Designing a minibinder against a bacterial heavy metal sensor kinase

The target is a bacterial heavy metal sensor signal transduction histidine kinase.

Target sequence: MKTLLIEWQRLLDENKKTCPRCSSTEQEVEKAAASLARELKPFEIHVKLVKRAIKSETFRKDALQSNKIVIAGKTLEEWLGAETGQSACCEVCGDVECRTVEYAYQSHETIPSDLIVKAGLFAAAQVFSMKLPQVQRESPIKILTKKC

Starting binder sequence: GEFRRFLENMKVSDGITREELAEKFRRLLRQVERYVDKLRLTPNEREAIERVAKRIRRLLRKPVEEVSEEEHRYMRSLLRRFLRFMRRVVRRQ

Folding the sequences together gives this model.
Amino acid sequence: MKTLLIEWQRLLDENKKTCPRCSSTEQEVEKAAASLARELKPFEIHVKLVKRAIKSETFRKDALQSNKIVIAGKTLEEWLGAETGQSACCEVCGDVECRTVEYAYQSHETIPSDLIVKAGLFAAAQVFSMKLPQVQRESPIKILTKKC
Amino acid sequence: GEFRRFLENMKVSDGITREELAEKFRRLLRQVERYVDKLRLTPNEREAIERVAKRIRRLLRKPVEEVSEEEHRYMRSLLRRFLRFMRRVVRRQ
Repeated sequence: MKTLLIEWQRLLDENKKTCPRCSSTEQEVEKAAASLARELKPFEIHVKLVKRAIKSETFRKDALQSNKIVIAGKTLEEWLGAETGQSACCEVCGDVECRTVEYAYQSHETIPSDLIVKAGLFAAAQVFSMKLPQVQRESPIKILTKKC
Repeated sequence: GEFRRFLENMKVSDGITREELAEKFRRLLRQVERYVDKLRLTPNEREAIERVAKRIRRLLRKPVEEVSEEEHRYMRSLLRRFLRFMRRVVRRQ
């Protein structure tokens, strides 16, 4: 069975609280997973979303591990040709810099669902050879953008 | 020291022109390159500096008259974020 795995990780404190960018990104990643499930259903691809809590020790070693999205083994930034950046974090995380996604002249503290969907479609096309067995093929992204 | 004072004295006003912004980026990169090997950097901090420097150099390739308003706003934000980051790194030394 074909499964597109989306992993999202963030720091949770002892009270299971996270900073606003991570709380907002949780909503966005859930929305994106639902959208991808609908768009990939005709291709018989199941979408699985896994949310992970990273430990404070991991965060202290590298704060950019928080609010990180990995799709089919590669980061969201890798799929998009985006860059990982940083900006001042919230009080929950302390006096550190936290992850941003730098894409198309925008800096995203909250990772928008449309970017996650775009990356997921790139990943599905590459990992599952969605251009296979057809005489004429386009990536799912090209097909979807033409229909919109 | 000298680098700390440089970072603290660099201002990024809301009305900064495209030319002024580009010149501030060039000055900042020269100072970062001059001092980077004198700083105690974690591997992640070093990687972050390299990523931002590469991004800045790419953004500076086009003539300032070709910089869109969207790009200008992004570049202003990027300089502010990078200055804040570098100030934090230097304070920790």

All structures and binding effects described here are computed, and none has been observed in an experiment.

The first step is E47R, in the binder's third helix, where Glu47 has no lasting contact with the target. Predicted affinity is higher, and the variant becomes the parent sequence. Arg47 forms a salt bridge with target Asp62 and a hydrogen bond to the backbone of Lys61. Placing a positive charge near that aspartate probably outweighs the loss of contacts with target Ser87 and Val96 elsewhere.

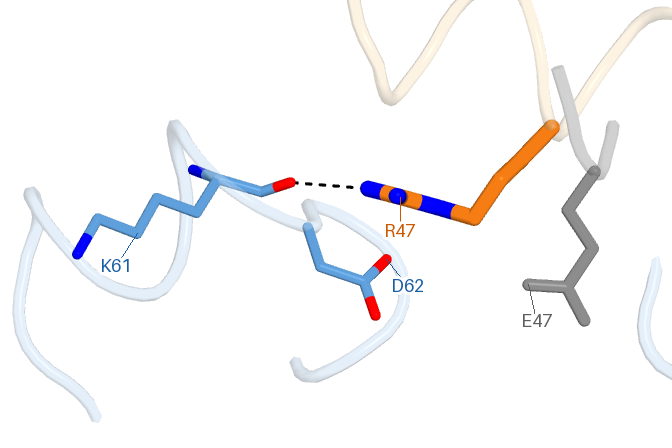
E47R beside target Lys61 and Asp62, with the old side chain gray, the new one orange and target residues blue. The close-ups each come from a single predicted structure, whose polar contacts are dashed; a bond that most other predictions lack is treated as absent in the text.

Next comes V52I/E70Q/Y74F. Val52, in helix 3, grazes target Gln86. In helix 4, Glu70 rests against target Tyr105, while Tyr74 touches Tyr105 and Gln106 and hydrogen-bonds to Glu102. Predicted affinity is much lower. Ile52 and Gln70 keep the old contacts, but Phe74, lacking a hydroxyl, loses target Glu102. That is a plausible cause, though the changes are not separated here.

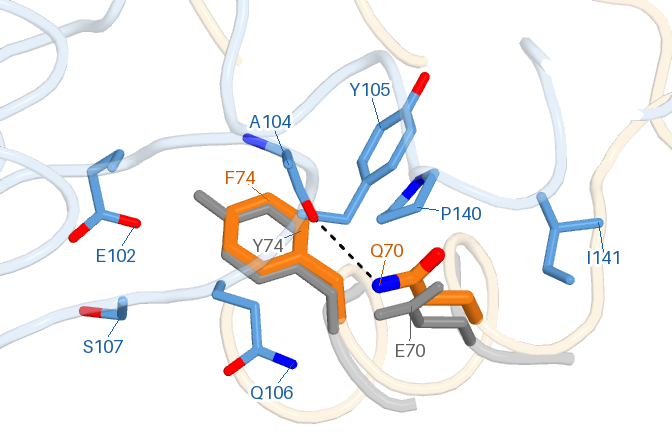
Y74F and E70Q with target Glu102, Tyr105, Gln106 and their neighbors.

E70Q alone removes the charge from the glutamate lying against target Tyr105. Predicted affinity is about the same, so the parent sequence stays. Gln70 keeps that contact and adds a hydrogen bond to the backbone of target Ala104, to no evident benefit. The previous drop therefore more likely involves binder position 74 or 52.

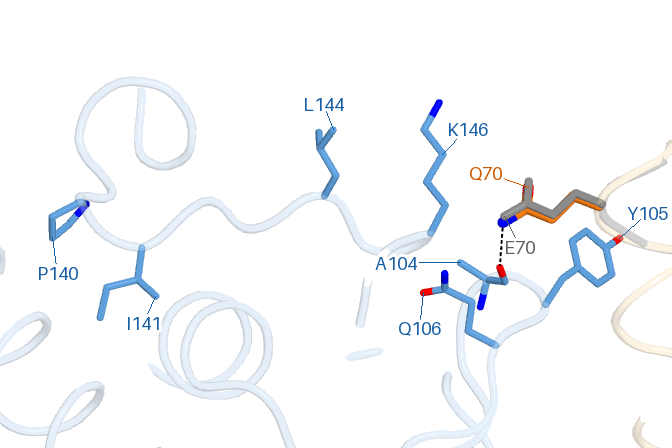
E70Q with target Ala104, Tyr105, Gln106 and nearby residues.

R58K replaces a helix 3 arginine that forms a salt bridge with target Glu83. The change leaves predicted affinity essentially level and is not kept. Lysine, also long and positive, makes the same bridge.

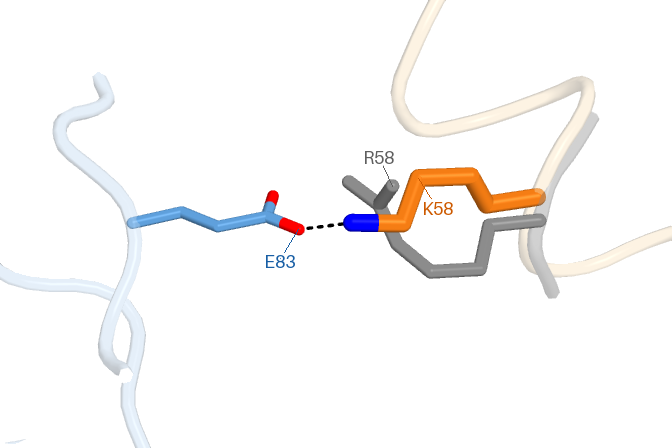
R58K beside target Glu83.

N44Y/R47E/R51N alters helix 3. In the parent sequence, Asn44 touches target Asp62 and hydrogen-bonds to the backbone of Arg60 and Ala63, Arg47 holds target Lys61 and Asp62, and Arg51 hydrogen-bonds to target Gln86. The result is a far lower predicted affinity. Tyr44 lies against target Asp62 and Leu64 without those hydrogen bonds, and Glu47 and Asn51 lose touch with the target. Reversing the first step probably contributes, and new contacts from binder Arg81 and Arg84 do not compensate.

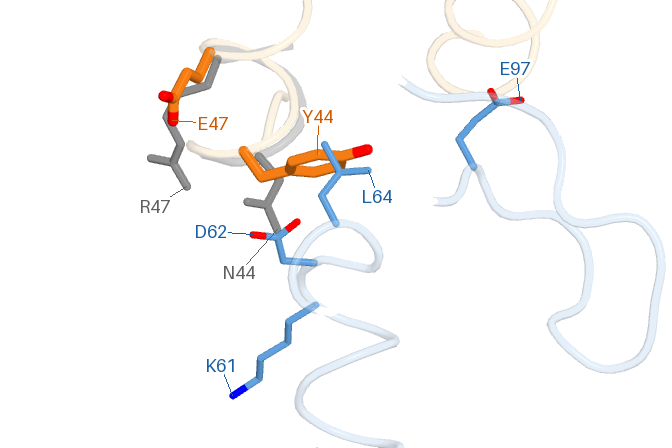
N44Y and R47E near target Lys61, Asp62, Leu64 and Glu97, with the old binder laid onto the new pose.

A48G removes a helix 3 methyl group that sits against target Gln86. Predicted affinity is higher, and this change joins the parent sequence. Gly48 only brushes Gln86, while binder Arg81 gains a hydrogen bond to that residue's backbone. Glycine usually costs a helix some stability, but here the extra room may let the target strand settle more favorably.

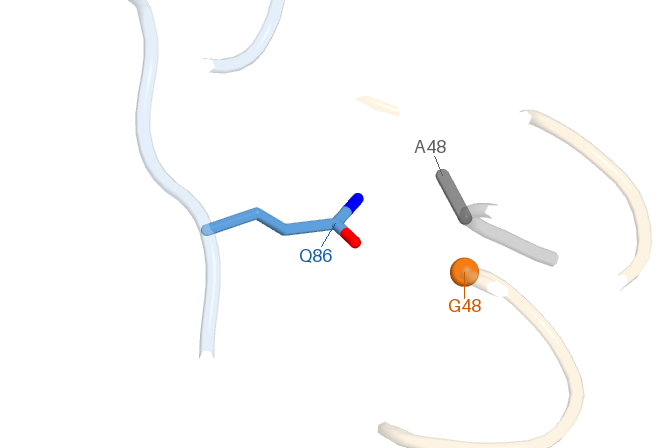
A48G beside target Gln86.

Y74Q replaces the tyrosine that hydrogen-bonds to target Glu102 and lies against Tyr105 and Gln106. Predicted affinity falls sharply. The variant cannot be placed reliably on the target, so its contacts are unknown. Together with the earlier phenylalanine variant, this suggests that the site favors both an aromatic ring and a hydroxyl.

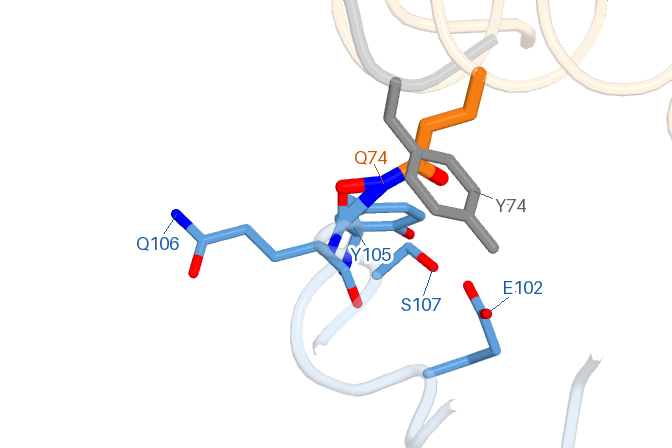
Y74Q with target Glu102, Tyr105, Gln106 and Ser107.

F85V shrinks a helix 4 side chain that leans on target Glu97. Predicted affinity is much lower. Val85 still touches Glu97, so the contacts alone do not explain the drop. Valine offers less surface and suits helices less well, and either could matter.

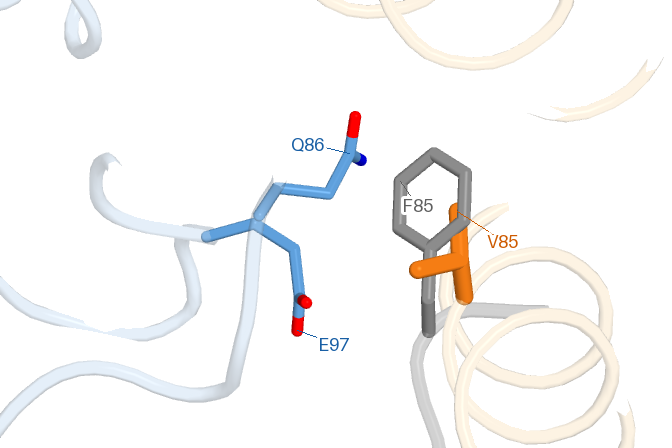
F85V with target Gln86 and Glu97.

G48F puts a ring where the binder's glycine just skims target Gln86. This gives a lower predicted affinity. Phe48 reaches target Leu64, Gly85 and Gln86, but the binder shifts, and its Arg81 loses a hydrogen bond to target Ser107. Although binder Asn44 and Arg81 gain other hydrogen bonds, the bulk seems to force a poorer fit.

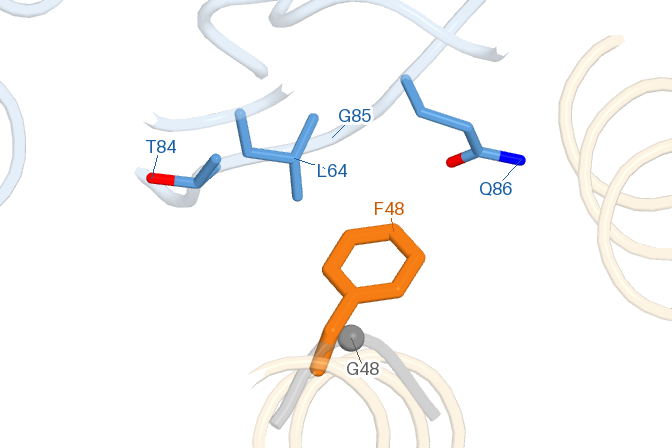
G48F with target Leu64, Thr84, Gly85 and Gln86, the old binder laid onto the new pose.

In P43E/G48Q/E70Q, Pro43 of helix 3 starts with no regular target contact, Gly48 is at the edge of target Gln86, and Glu70 is against target Tyr105. Predicted affinity is lower. Glu43 makes no contact either, and Gln70 stays by Tyr105. Gln48 presses against target Gln86, and binder Arg81 loses its bond to that residue's backbone. This fits a preference for minimal bulk at position 48, though P43E may contribute.

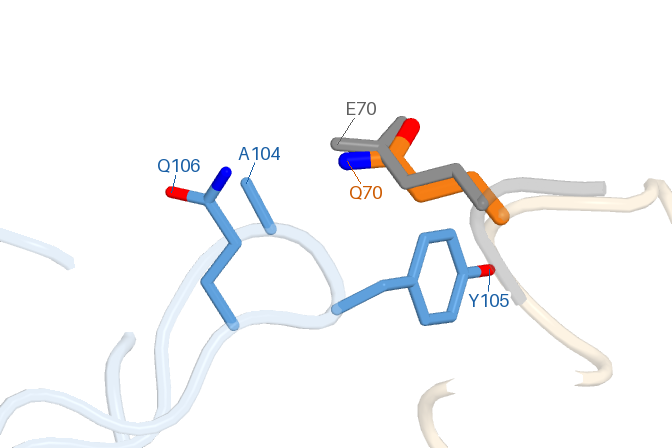
E70Q with target Ala104, Tyr105 and Gln106.

E70Q, at the glutamate next to target Tyr105, is now tried alone in the parent sequence carrying Gly48. Predicted affinity hardly moves, and the change is left out. The hydrogen bond to the backbone of target Ala104 reappears, perhaps only replacing one that water would otherwise supply.

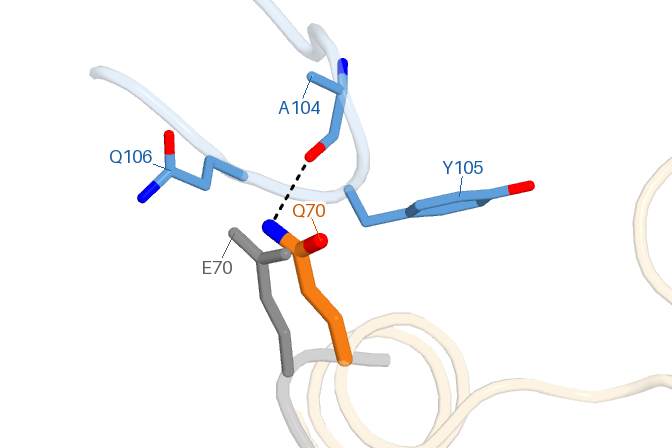
E70Q beside target Ala104, Tyr105 and Gln106.

R58D reverses the charge of the arginine paired with target Glu83. Predicted affinity is about unchanged, and Arg58 stays. Asp58 puts a negative charge near Glu83, so the contacts do not account for this tolerance. The original salt bridge may simply be worth little.

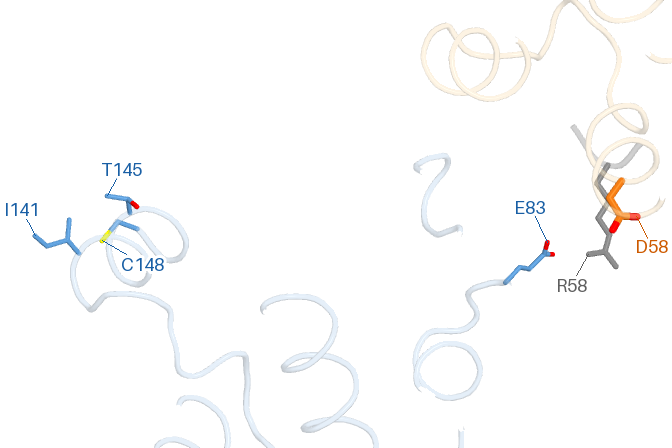
R58D with target Glu83, Ile141, Thr145 and Cys148.

The next step is L28I/N44Q/E70Q. Leu28, in helix 2, has no persistent target contact. Asn44 now touches target Asp62 and hydrogen-bonds to the backbone of Lys61, and Glu70 touches target Tyr105. Predicted affinity is higher, and all three changes enter the parent sequence. The longer Gln44 lies along target Asp62 and Ala63 and bonds to the Ala63 backbone, while Gln70 bonds to the backbone of target Ala104. Since E70Q alone was neutral, Gln44 is a reasonable candidate for the gain, but an indirect effect of Ile28, still off the interface, or of the combination cannot be excluded.

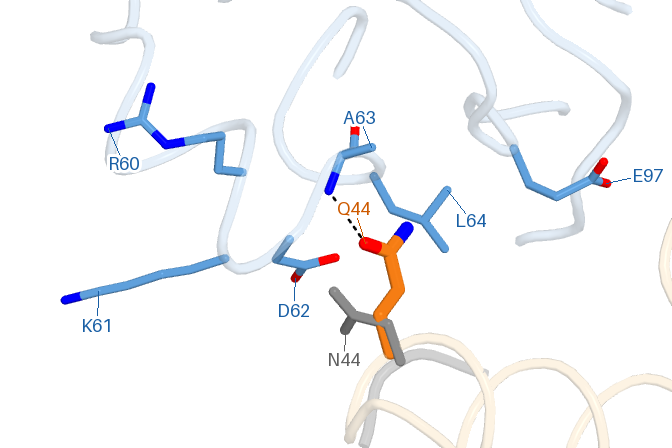
N44Q with target Arg60, Lys61, Asp62, Ala63, Leu64 and Glu97.

T17S/F25M/R55M changes a loop threonine and a helix 2 phenylalanine, neither in regular contact with the target, along with Arg55 in helix 3. That arginine bridges to target Glu83, hydrogen-bonds to the Thr84 backbone and touches Glu102. Predicted affinity holds roughly steady, and the changes are not kept. Met55 gives up the polar bonds but lies against target Glu83 and Glu102. Binder Val52 gains contact with target Gln86, and binder Arg92 bridges to target Asp95, which may offset the loss.

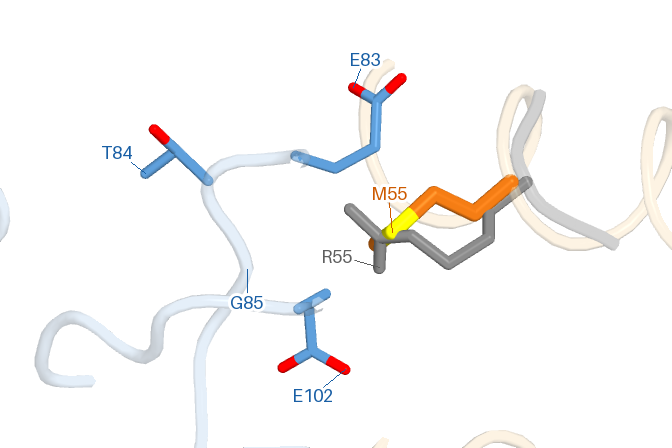
R55M with target Glu83, Thr84, Gly85 and Glu102.

R58K returns to the arginine facing target Glu83, in the newer parent sequence. Predicted affinity is similar, so arginine remains. Lysine again preserves the salt bridge, at a position that appears to care little about its side chain.

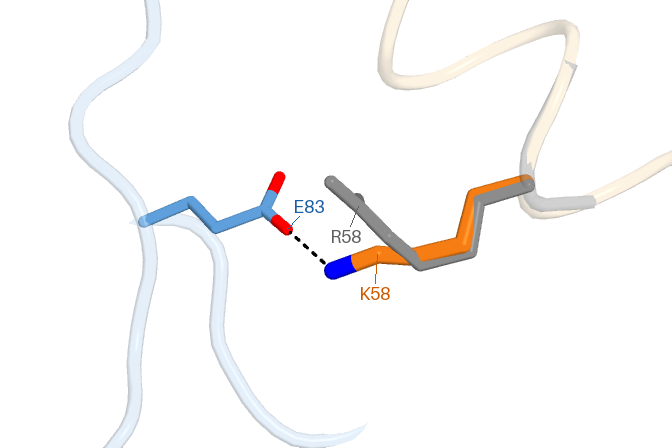
R58K next to target Glu83.

R88H replaces the helix 4 arginine that forms salt bridges with target Asp95 and Glu97. Predicted affinity is lower. His88 touches Asp95 and hydrogen-bonds to its backbone, but the bridges are gone. A shorter, mostly neutral side chain is probably a poor match for this acidic patch.

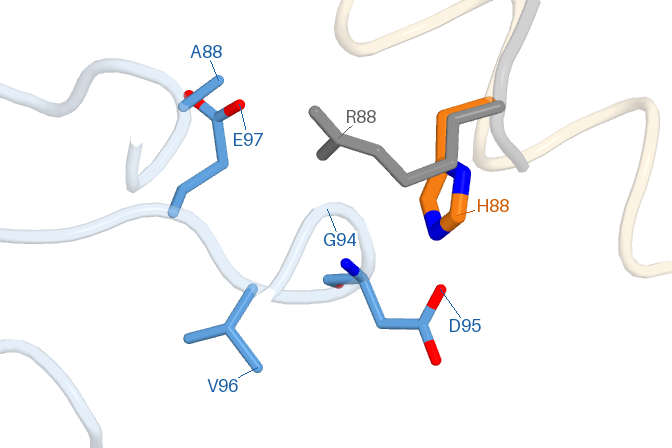
R88H with target Ala88, Gly94, Asp95, Val96 and Glu97.

E45D shortens a helix 3 glutamate that does not consistently touch the target. Predicted affinity stays about where it was, and the change is not adopted. Asp45 keeps the charge and likewise makes no lasting contact.

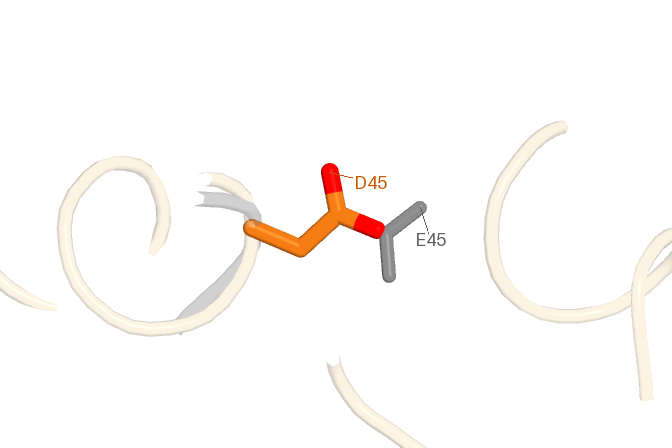
E45D, with no target residue close enough to be drawn.

The best design carries L28I/N44Q/E47R/A48G/E70Q. Its predicted affinity is much higher than that of the starting binder, and its interface is modelled with confidence.

Final binder sequence: GEFRRFLENMKVSDGITREELAEKFRRILRQVERYVDKLRLTPQERRGIERVAKRIRRLLRKPVEEVSEQEHRYMRSLLRRFLRFMRRVVRRQ

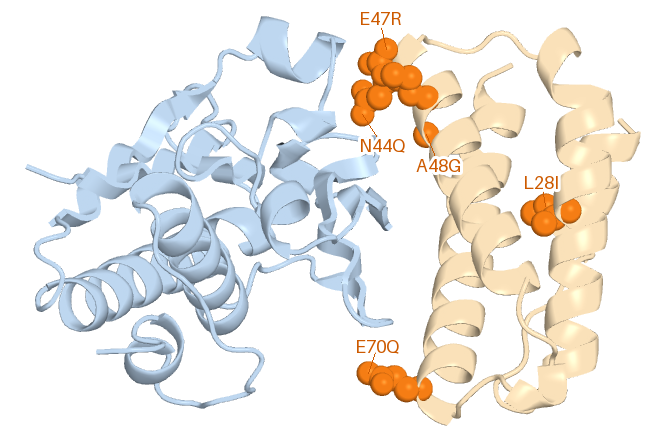
The final complex, with the target pale blue, the binder pale orange and side chains that differ from the start as orange spheres.

The predictions favor a binder that meets this target with helices 3 and 4. On helix 4, they favor tyrosine at 74 against target Glu102, Tyr105 and Gln106, phenylalanine at 85 against target Glu97, and arginine at 88 between target Asp95 and Glu97. Binder Arg81, never varied, links target Gln86, Ser87, Glu102 and Ser107. On helix 3, they favor glycine at 48, leaving room for target Gln86, and possibly glutamine at 44, reaching the backbone of target Ala63. Arginine is preferred to glutamate at 47, near target Asp62, although its salt bridge is not a steady feature of the final model.

Binder positions 45, 58 and 70 tolerate the substitutions tried, and 55 appears to accept methionine alongside other changes. The predictions argue against bulk at 48, a smaller side chain at 74 or 85, and giving up the positive charge at 88. An added contact or hydrogen bond does not by itself mean a higher predicted affinity.